# Stepwise mutation of a nanobody against V-type ATP synthase subunit F

The surface covered by the binder was a mixed one: acidic and basic side chains on helices, a strand edge offering both backbone and side chains, and a few greasy patches between them. It belongs to V-type ATP synthase subunit F from Candidatus Bathyarchaeota archaeon, and the binder was a nanobody. Every structure and binding outcome described here was computed by a structure prediction model; none was measured.

Target sequence: MPGRIVVIADEETCTLFRLAGIGETYSVADPGEARRIVEQLEKGEDYILALVSERIASSMEGFEDLAVNLKMVTLIAFPDRRGAPTKATDTLREIVKRAIGFEVAV
Starting binder sequence: QVQLVESGGGSVQPGESLRLSCQASGRTFSSLNMAWYRQAPGKQRELVARIYNNGLPIYGDSAWGRFTISRDNTRNTVYLQMTSLNVEDTAVYYCNGDERSGRRPGEYDDYWGRGTQVTVSS

Residues are numbered sequentially along each chain, not by an antibody scheme. In the starting model, the binder's CDR2 lay along the target's strand and the neighboring helix, while its CDR3 reached toward the acidic pair E11 and E12. Each step below was built on the best design so far.

Step 1. After the mutations Y52Q/R100Y, the binder likely bound much more loosely, and the starting design was kept. In CDR2, Y52 had rested on the target's Y26 and hydrogen-bonded to its E33. In CDR3, R100 had formed a salt bridge with E33, touched E11 and hydrogen-bonded to the backbone of S27. The model gave no reliable placement for the replacements. A plausible reason is that an aromatic ring and a positive charge were both lost.

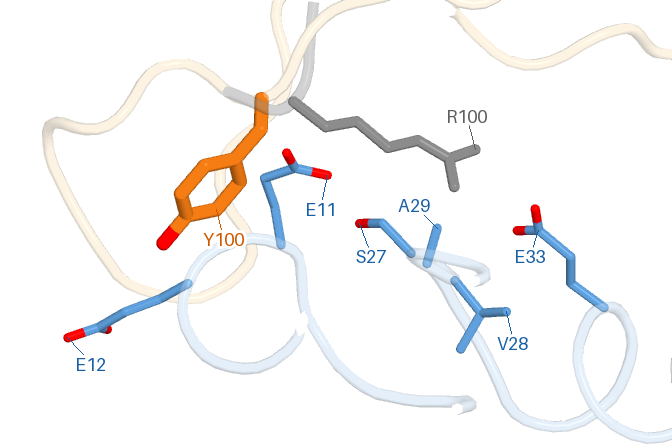
Close-up of R100Y laid onto the earlier design's pose, with the old side chain gray, the new one orange and target residues including E11, E12, S27 and E33 blue. These views use one predicted model apiece and draw its polar contacts as dashes; some don't hold up in repeat predictions, and the text doesn't count them.

Step 2. With Y59R/G102N in place, the binder was predicted to bind the target more loosely, so neither mutation was carried forward. Y59, in CDR2, had hydrogen-bonded to the target's Q40 through its own backbone, and G102, in CDR3, had only grazed E11. The new contacts could not be placed with confidence. Since the side chain of Y59 did not make that bond, the contacts leave the loss largely unexplained.

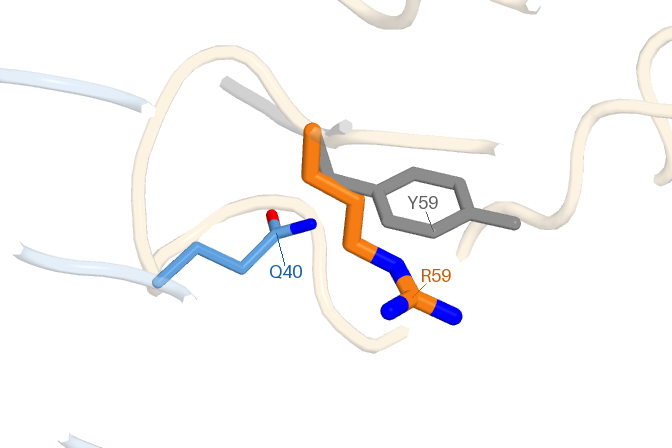
Close-up of Y59R laid onto the earlier design's pose, with the target's Q40.

Step 3. Within the binder, the P57T/D98Y change was predicted to decrease affinity for the target sharply, and it was dropped. P57, in CDR2, had made only slight contact with the target's Q40, and D98, at the start of the CDR3 region, had no lasting contact at all. The variant's pose was too uncertain to read, and the old contacts do not account for so large a drop.

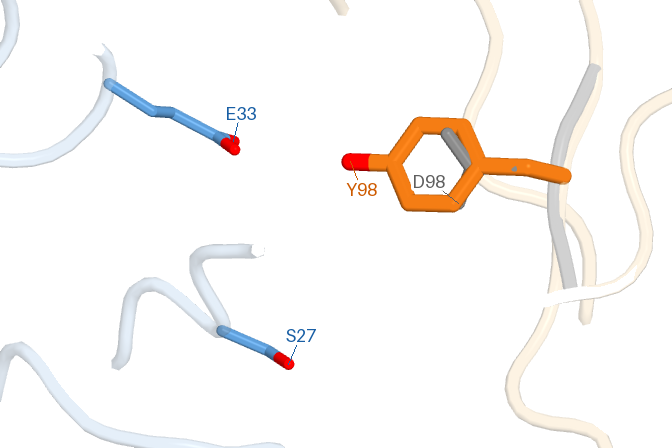
Close-up of D98Y laid onto the earlier design's pose, with the target's S27 and E33.

Step 4. The predicted binding outlook for Y59A/Y108D was strongly negative, and the starting design still stood. Y59 had its backbone bond to the target's Q40; Y108, in CDR3, had rested against A29. No dependable contacts were available for A59 or D108. Both mutations removed a large aromatic side chain, which may have cost buried surface, but the two effects cannot be separated.

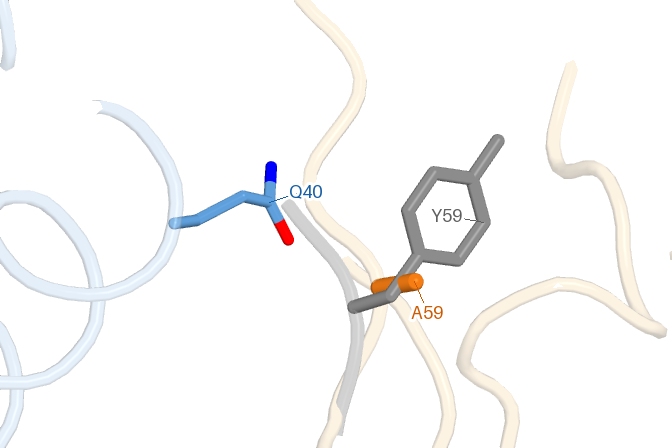
Close-up of Y59A laid onto the earlier design's pose, with the target's Q40.

Step 5. From what the model said, L56R/R100K likely diminished binding by a wide margin, and it was not kept. L56, in CDR2, had nestled against the target's E24 and Y26, while R100 held its contacts with E11, S27 and E33. The variant had no trustworthy pose. Lysine keeps the positive charge of R100, so loss of charge there cannot be the explanation; exchanging the greasy L56 for a charged side chain may have contributed.

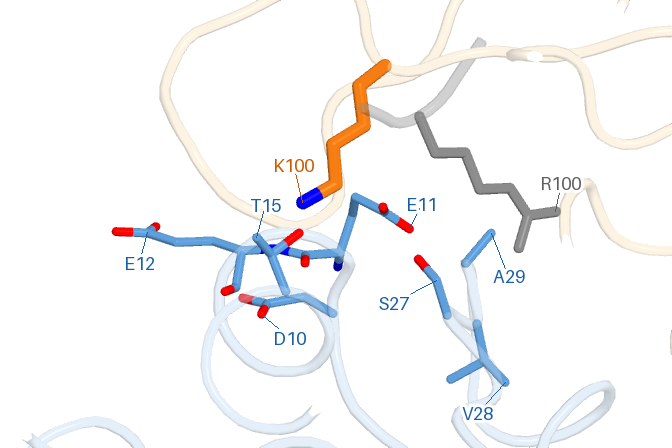
Close-up of R100K laid onto the earlier design's pose, with target residues including D10, E11, E12 and S27.

Step 6. If L56I/I58T were tested, it should come out far behind the best design so far, according to the prediction; it was set aside. L56 had touched the target's E24 and Y26, and its CDR2 neighbor I58 had lain against R36 and I37. Neither replacement could be located confidently. Threonine is smaller and more polar than isoleucine, so a weaker greasy contact at position 58 is one possible cause, though L56I changed at the same time.

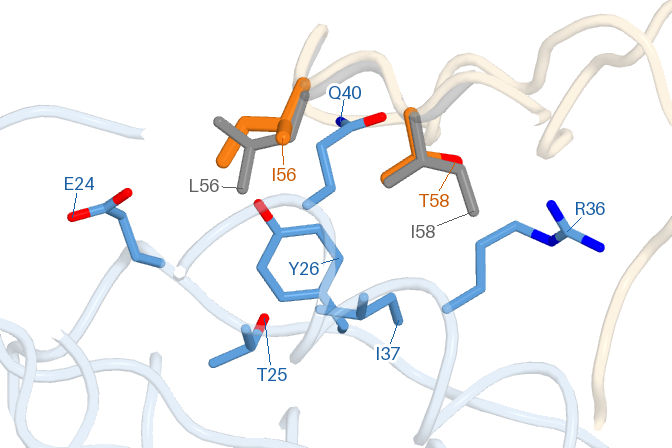
Close-up of L56I and I58T laid onto the earlier design's pose, with target residues including E24, Y26, R36 and I37.

Step 7. After L56P/Y59Q, the binder likely bound much more loosely, and the mutations were discarded. The starting residues had supplied the L56 contact with the target's E24 and Y26 and the Y59 backbone bond to Q40. What replaced them was unclear in the model. Proline is more rigid than leucine and has a smaller side chain, which may have suited this spot poorly, but Y59Q may share the blame.

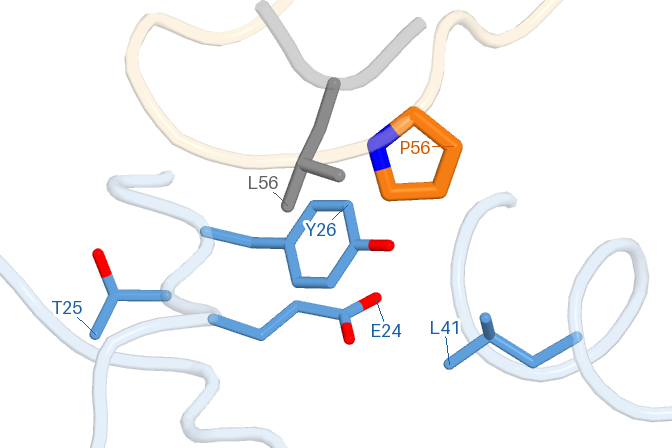
Close-up of L56P, with the target's E24, T25, Y26 and L41.

Step 8. With Y59G/S101L in place, the binder was predicted to bind the target more loosely, and the starting design was retained. Here the new pose could be read, and it had shifted. The backbone bond at position 59 moved from the target's Q40 to R36, and L101, in CDR3, settled on R18, where S101 had only brushed E11. N54 gained contact with Y26 but lost its bond to the T25 backbone, and L56 left E24. A greasy leucine against a charged arginine may have been a poor exchange.

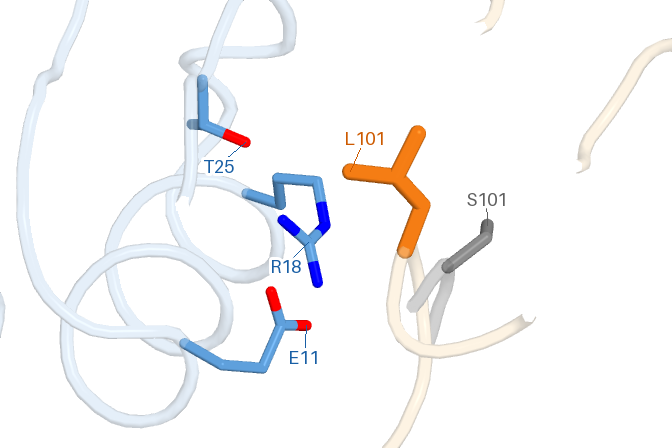
Close-up of S101L with the old binder laid onto the new pose, showing the target's E11, R18 and T25.

Step 9. Within the binder, the I58L/Y108M change was predicted to leave affinity for the target about the same, so it was not adopted. L58 kept the contacts of I58 with the target's R36 and I37 and added Q40. M108 lost the Y108 contact with A29, and R100 lost its bonds to S27 and E33. The gain at position 58 may have offset the losses in CDR3.

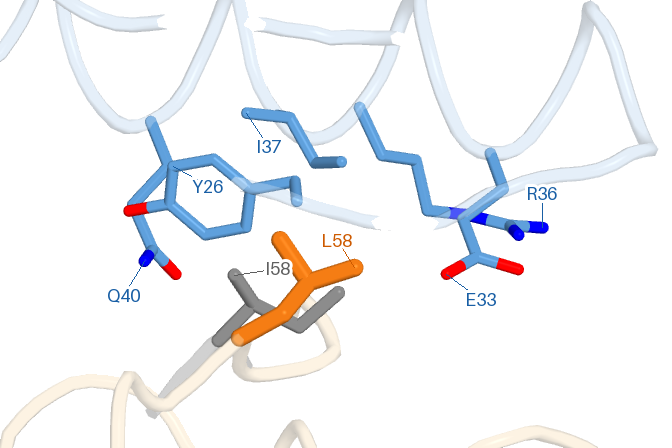
Close-up of I58L, with the target's Y26, E33, R36, I37 and Q40.

Step 10. The predicted binding outlook for N54L/R103S was positive, and the pair was carried forward as the new best design. In CDR2, N54 had hydrogen-bonded to the backbone of the target's G23 and T25; L54 instead lay against E24. In CDR3, R103 had lightly touched E11 and E12, while S103 had no lasting contact. The pose shifted, bringing Y52 and L56 onto I37, although the Y59 bond to Q40 was lost. More greasy contact around I37 may explain the gain.

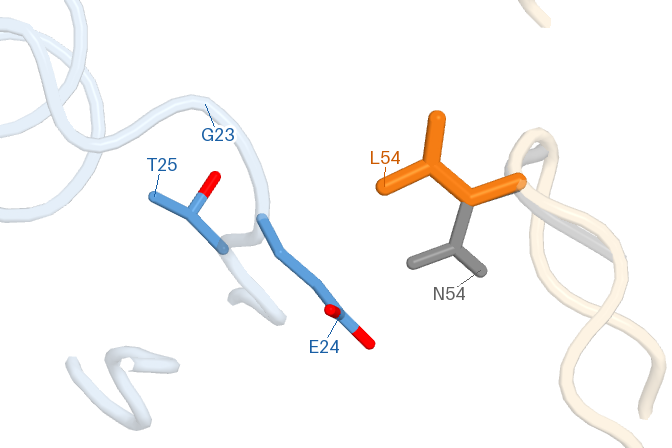
Close-up of N54L with the old binder laid onto the new pose, showing the target's G23, E24 and T25.

Step 11. From what the model said, L54F/G106Y likely diminished binding by a wide margin, leaving the design from step 10 in place. L54 had lain against the target's E24, and G106, in CDR3, had made no lasting contact. The altered interface could not be resolved. Both new side chains were bulkier, so crowding is possible, but neither mutation can be singled out.

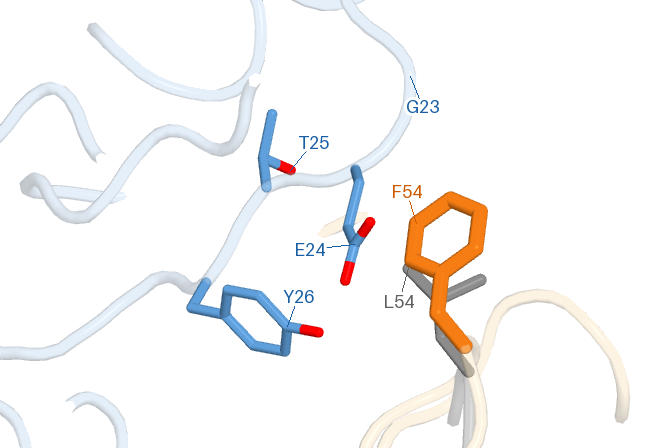
Close-up of L54F, with the target's G23, E24, T25 and Y26.

Step 12. If S101P/Y108R were tested, it should come out ahead of the best design so far, according to the prediction, and both mutations were carried forward. In CDR3, S101 had made no lasting contact, whereas P101 grazed the target's E11 and S27. Y108 had touched E11 lightly, and R108 touched nothing steadily. Such small changes explain little of the improvement.

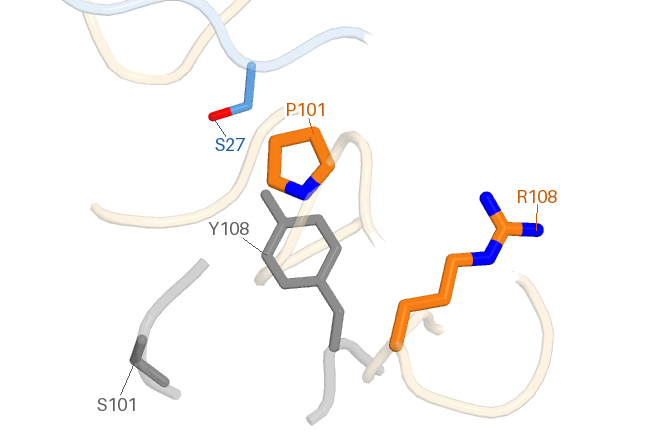
Close-up of S101P and Y108R with the old binder laid onto the new pose, showing the target's S27.

Step 13. After R50H/Y52F, the binder likely bound much more loosely, and the design from step 12 was kept. R50, in CDR2, had formed a salt bridge with the target's E33. Y52 had hydrogen-bonded to E33 and lain against Y26 and I37. No firm contacts could be assigned to the variant. Histidine usually carries less positive charge than arginine, so a weaker pairing with E33 is a reasonable suspicion.

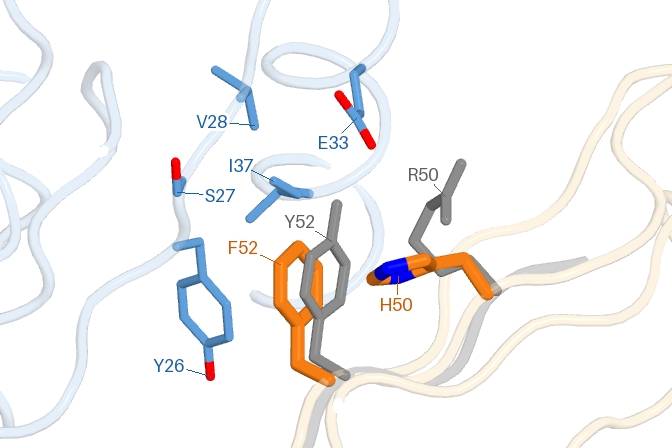
Close-up of R50H and Y52F, with the target's Y26, S27, V28, E33 and I37.

Step 14. Once Y52F/P105D was adopted, the binder was predicted to bind the target more tightly, and this became the new best design. F52 gave up the hydrogen bond to the target's E33 but kept Y26 and I37 and added V28, a greasy setting that suits phenylalanine. In CDR3, D105 sat near E12, an unfavorable pairing of like charges. Elsewhere, R100 gained a salt bridge with E12 and S103 a hydrogen bond to it, which may have outweighed that cost.

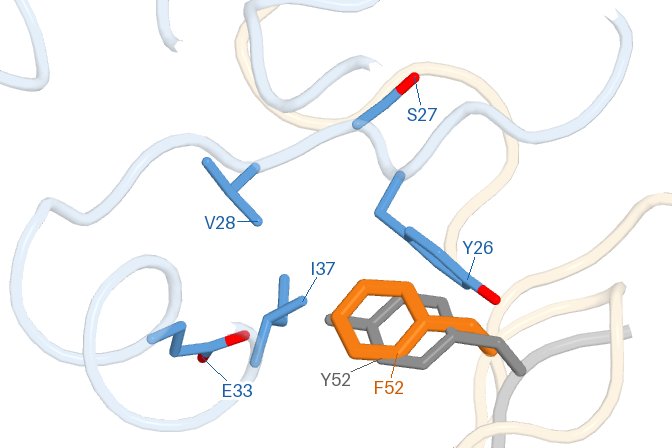
Close-up of Y52F, with the target's Y26, S27, V28, E33 and I37.

Step 15. Within the binder, the L54I/E99D change was predicted to decrease affinity for the target sharply, so it was rejected. The contacts barely hinted at this: I54 kept the L54 contact with the target's E24 and added Y26, while D99, in CDR3, grazed E11 just as E99 had. The cause remains unexplained.

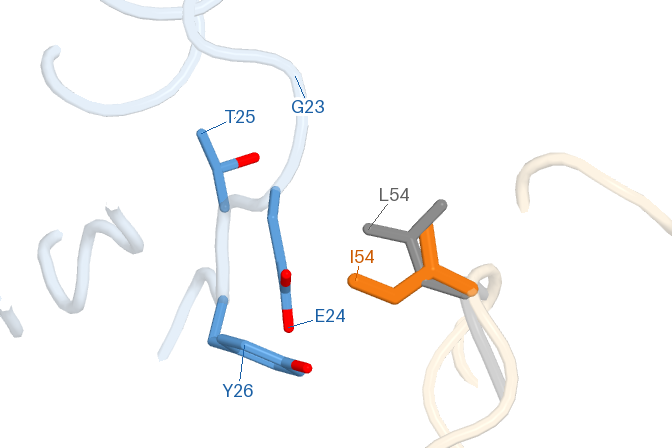
Close-up of L54I, with the target's G23, E24, T25 and Y26.

Step 16. The predicted binding outlook for N33L/G102Y was strongly negative, and the design from step 14 was kept. N33, in CDR1, had lightly touched the target's S27. G102 had skimmed D10, E11, E12, V28 and A29. The variant had no settled pose. Tyrosine is far larger than glycine, so crowding in CDR3 is possible, though N33L may also have contributed.

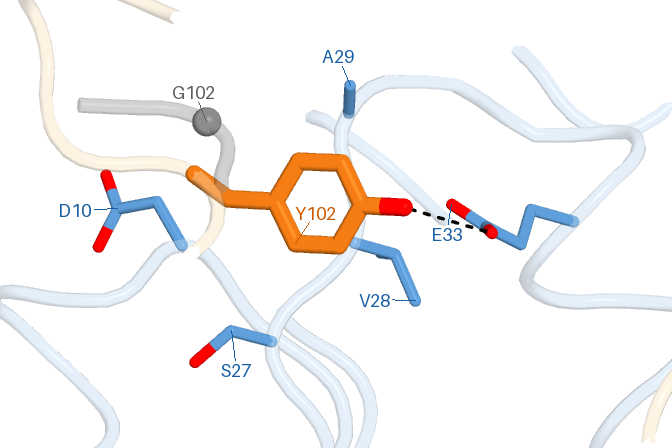
Close-up of G102Y, with the target's D10, S27, V28, A29 and E33.

The overall best was therefore the design from step 14, carrying Y52F, N54L, S101P, R103S, P105D and Y108R. It was predicted to bind far better than the starting design, with moderate confidence in its interface.

Final binder sequence: QVQLVESGGGSVQPGESLRLSCQASGRTFSSLNMAWYRQAPGKQRELVARIFNLGLPIYGDSAWGRFTISRDNTRNTVYLQMTSLNVEDTAVYYCNGDERPGSRDGERDDYWGRGTQVTVSS

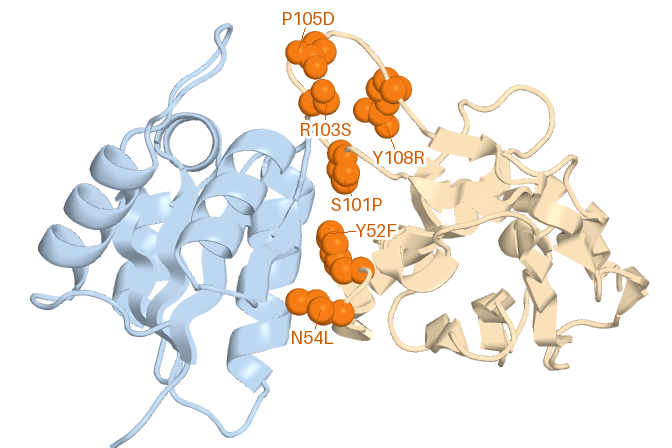
The whole final complex, with the target pale blue, the binder pale orange and the side chains that differ from the start shown as orange spheres.

What this target wants, as far as the predictions show, is a greasy CDR2 flanked by well-placed charges. They favor an aromatic residue at position 52, with phenylalanine lying against the target's Y26, V28 and I37, and leucine at 54 and 56. Phenylalanine or isoleucine at 54, and arginine, isoleucine or proline at 56, all appeared in losing pairs. Position 58 seems to accept isoleucine or leucine against R36 and I37, while threonine came with a loss. R50 is best kept to face E33, and D61 to face R36. Y59 is also best left alone: all four replacements lost, always with a partner mutation.

In CDR3, the predictions favor arginine at 100 and 104, facing the acidic D10 and E12. Lysine and tyrosine at 100 both fell in losing pairs. Proline at 101 and serine at 103 belonged to winning pairs, as did D105 despite its closeness to E12, so their separate value is unproven. Designs should avoid a larger residue in place of G102, charge at position 56, and the loss of positive charge opposite E33.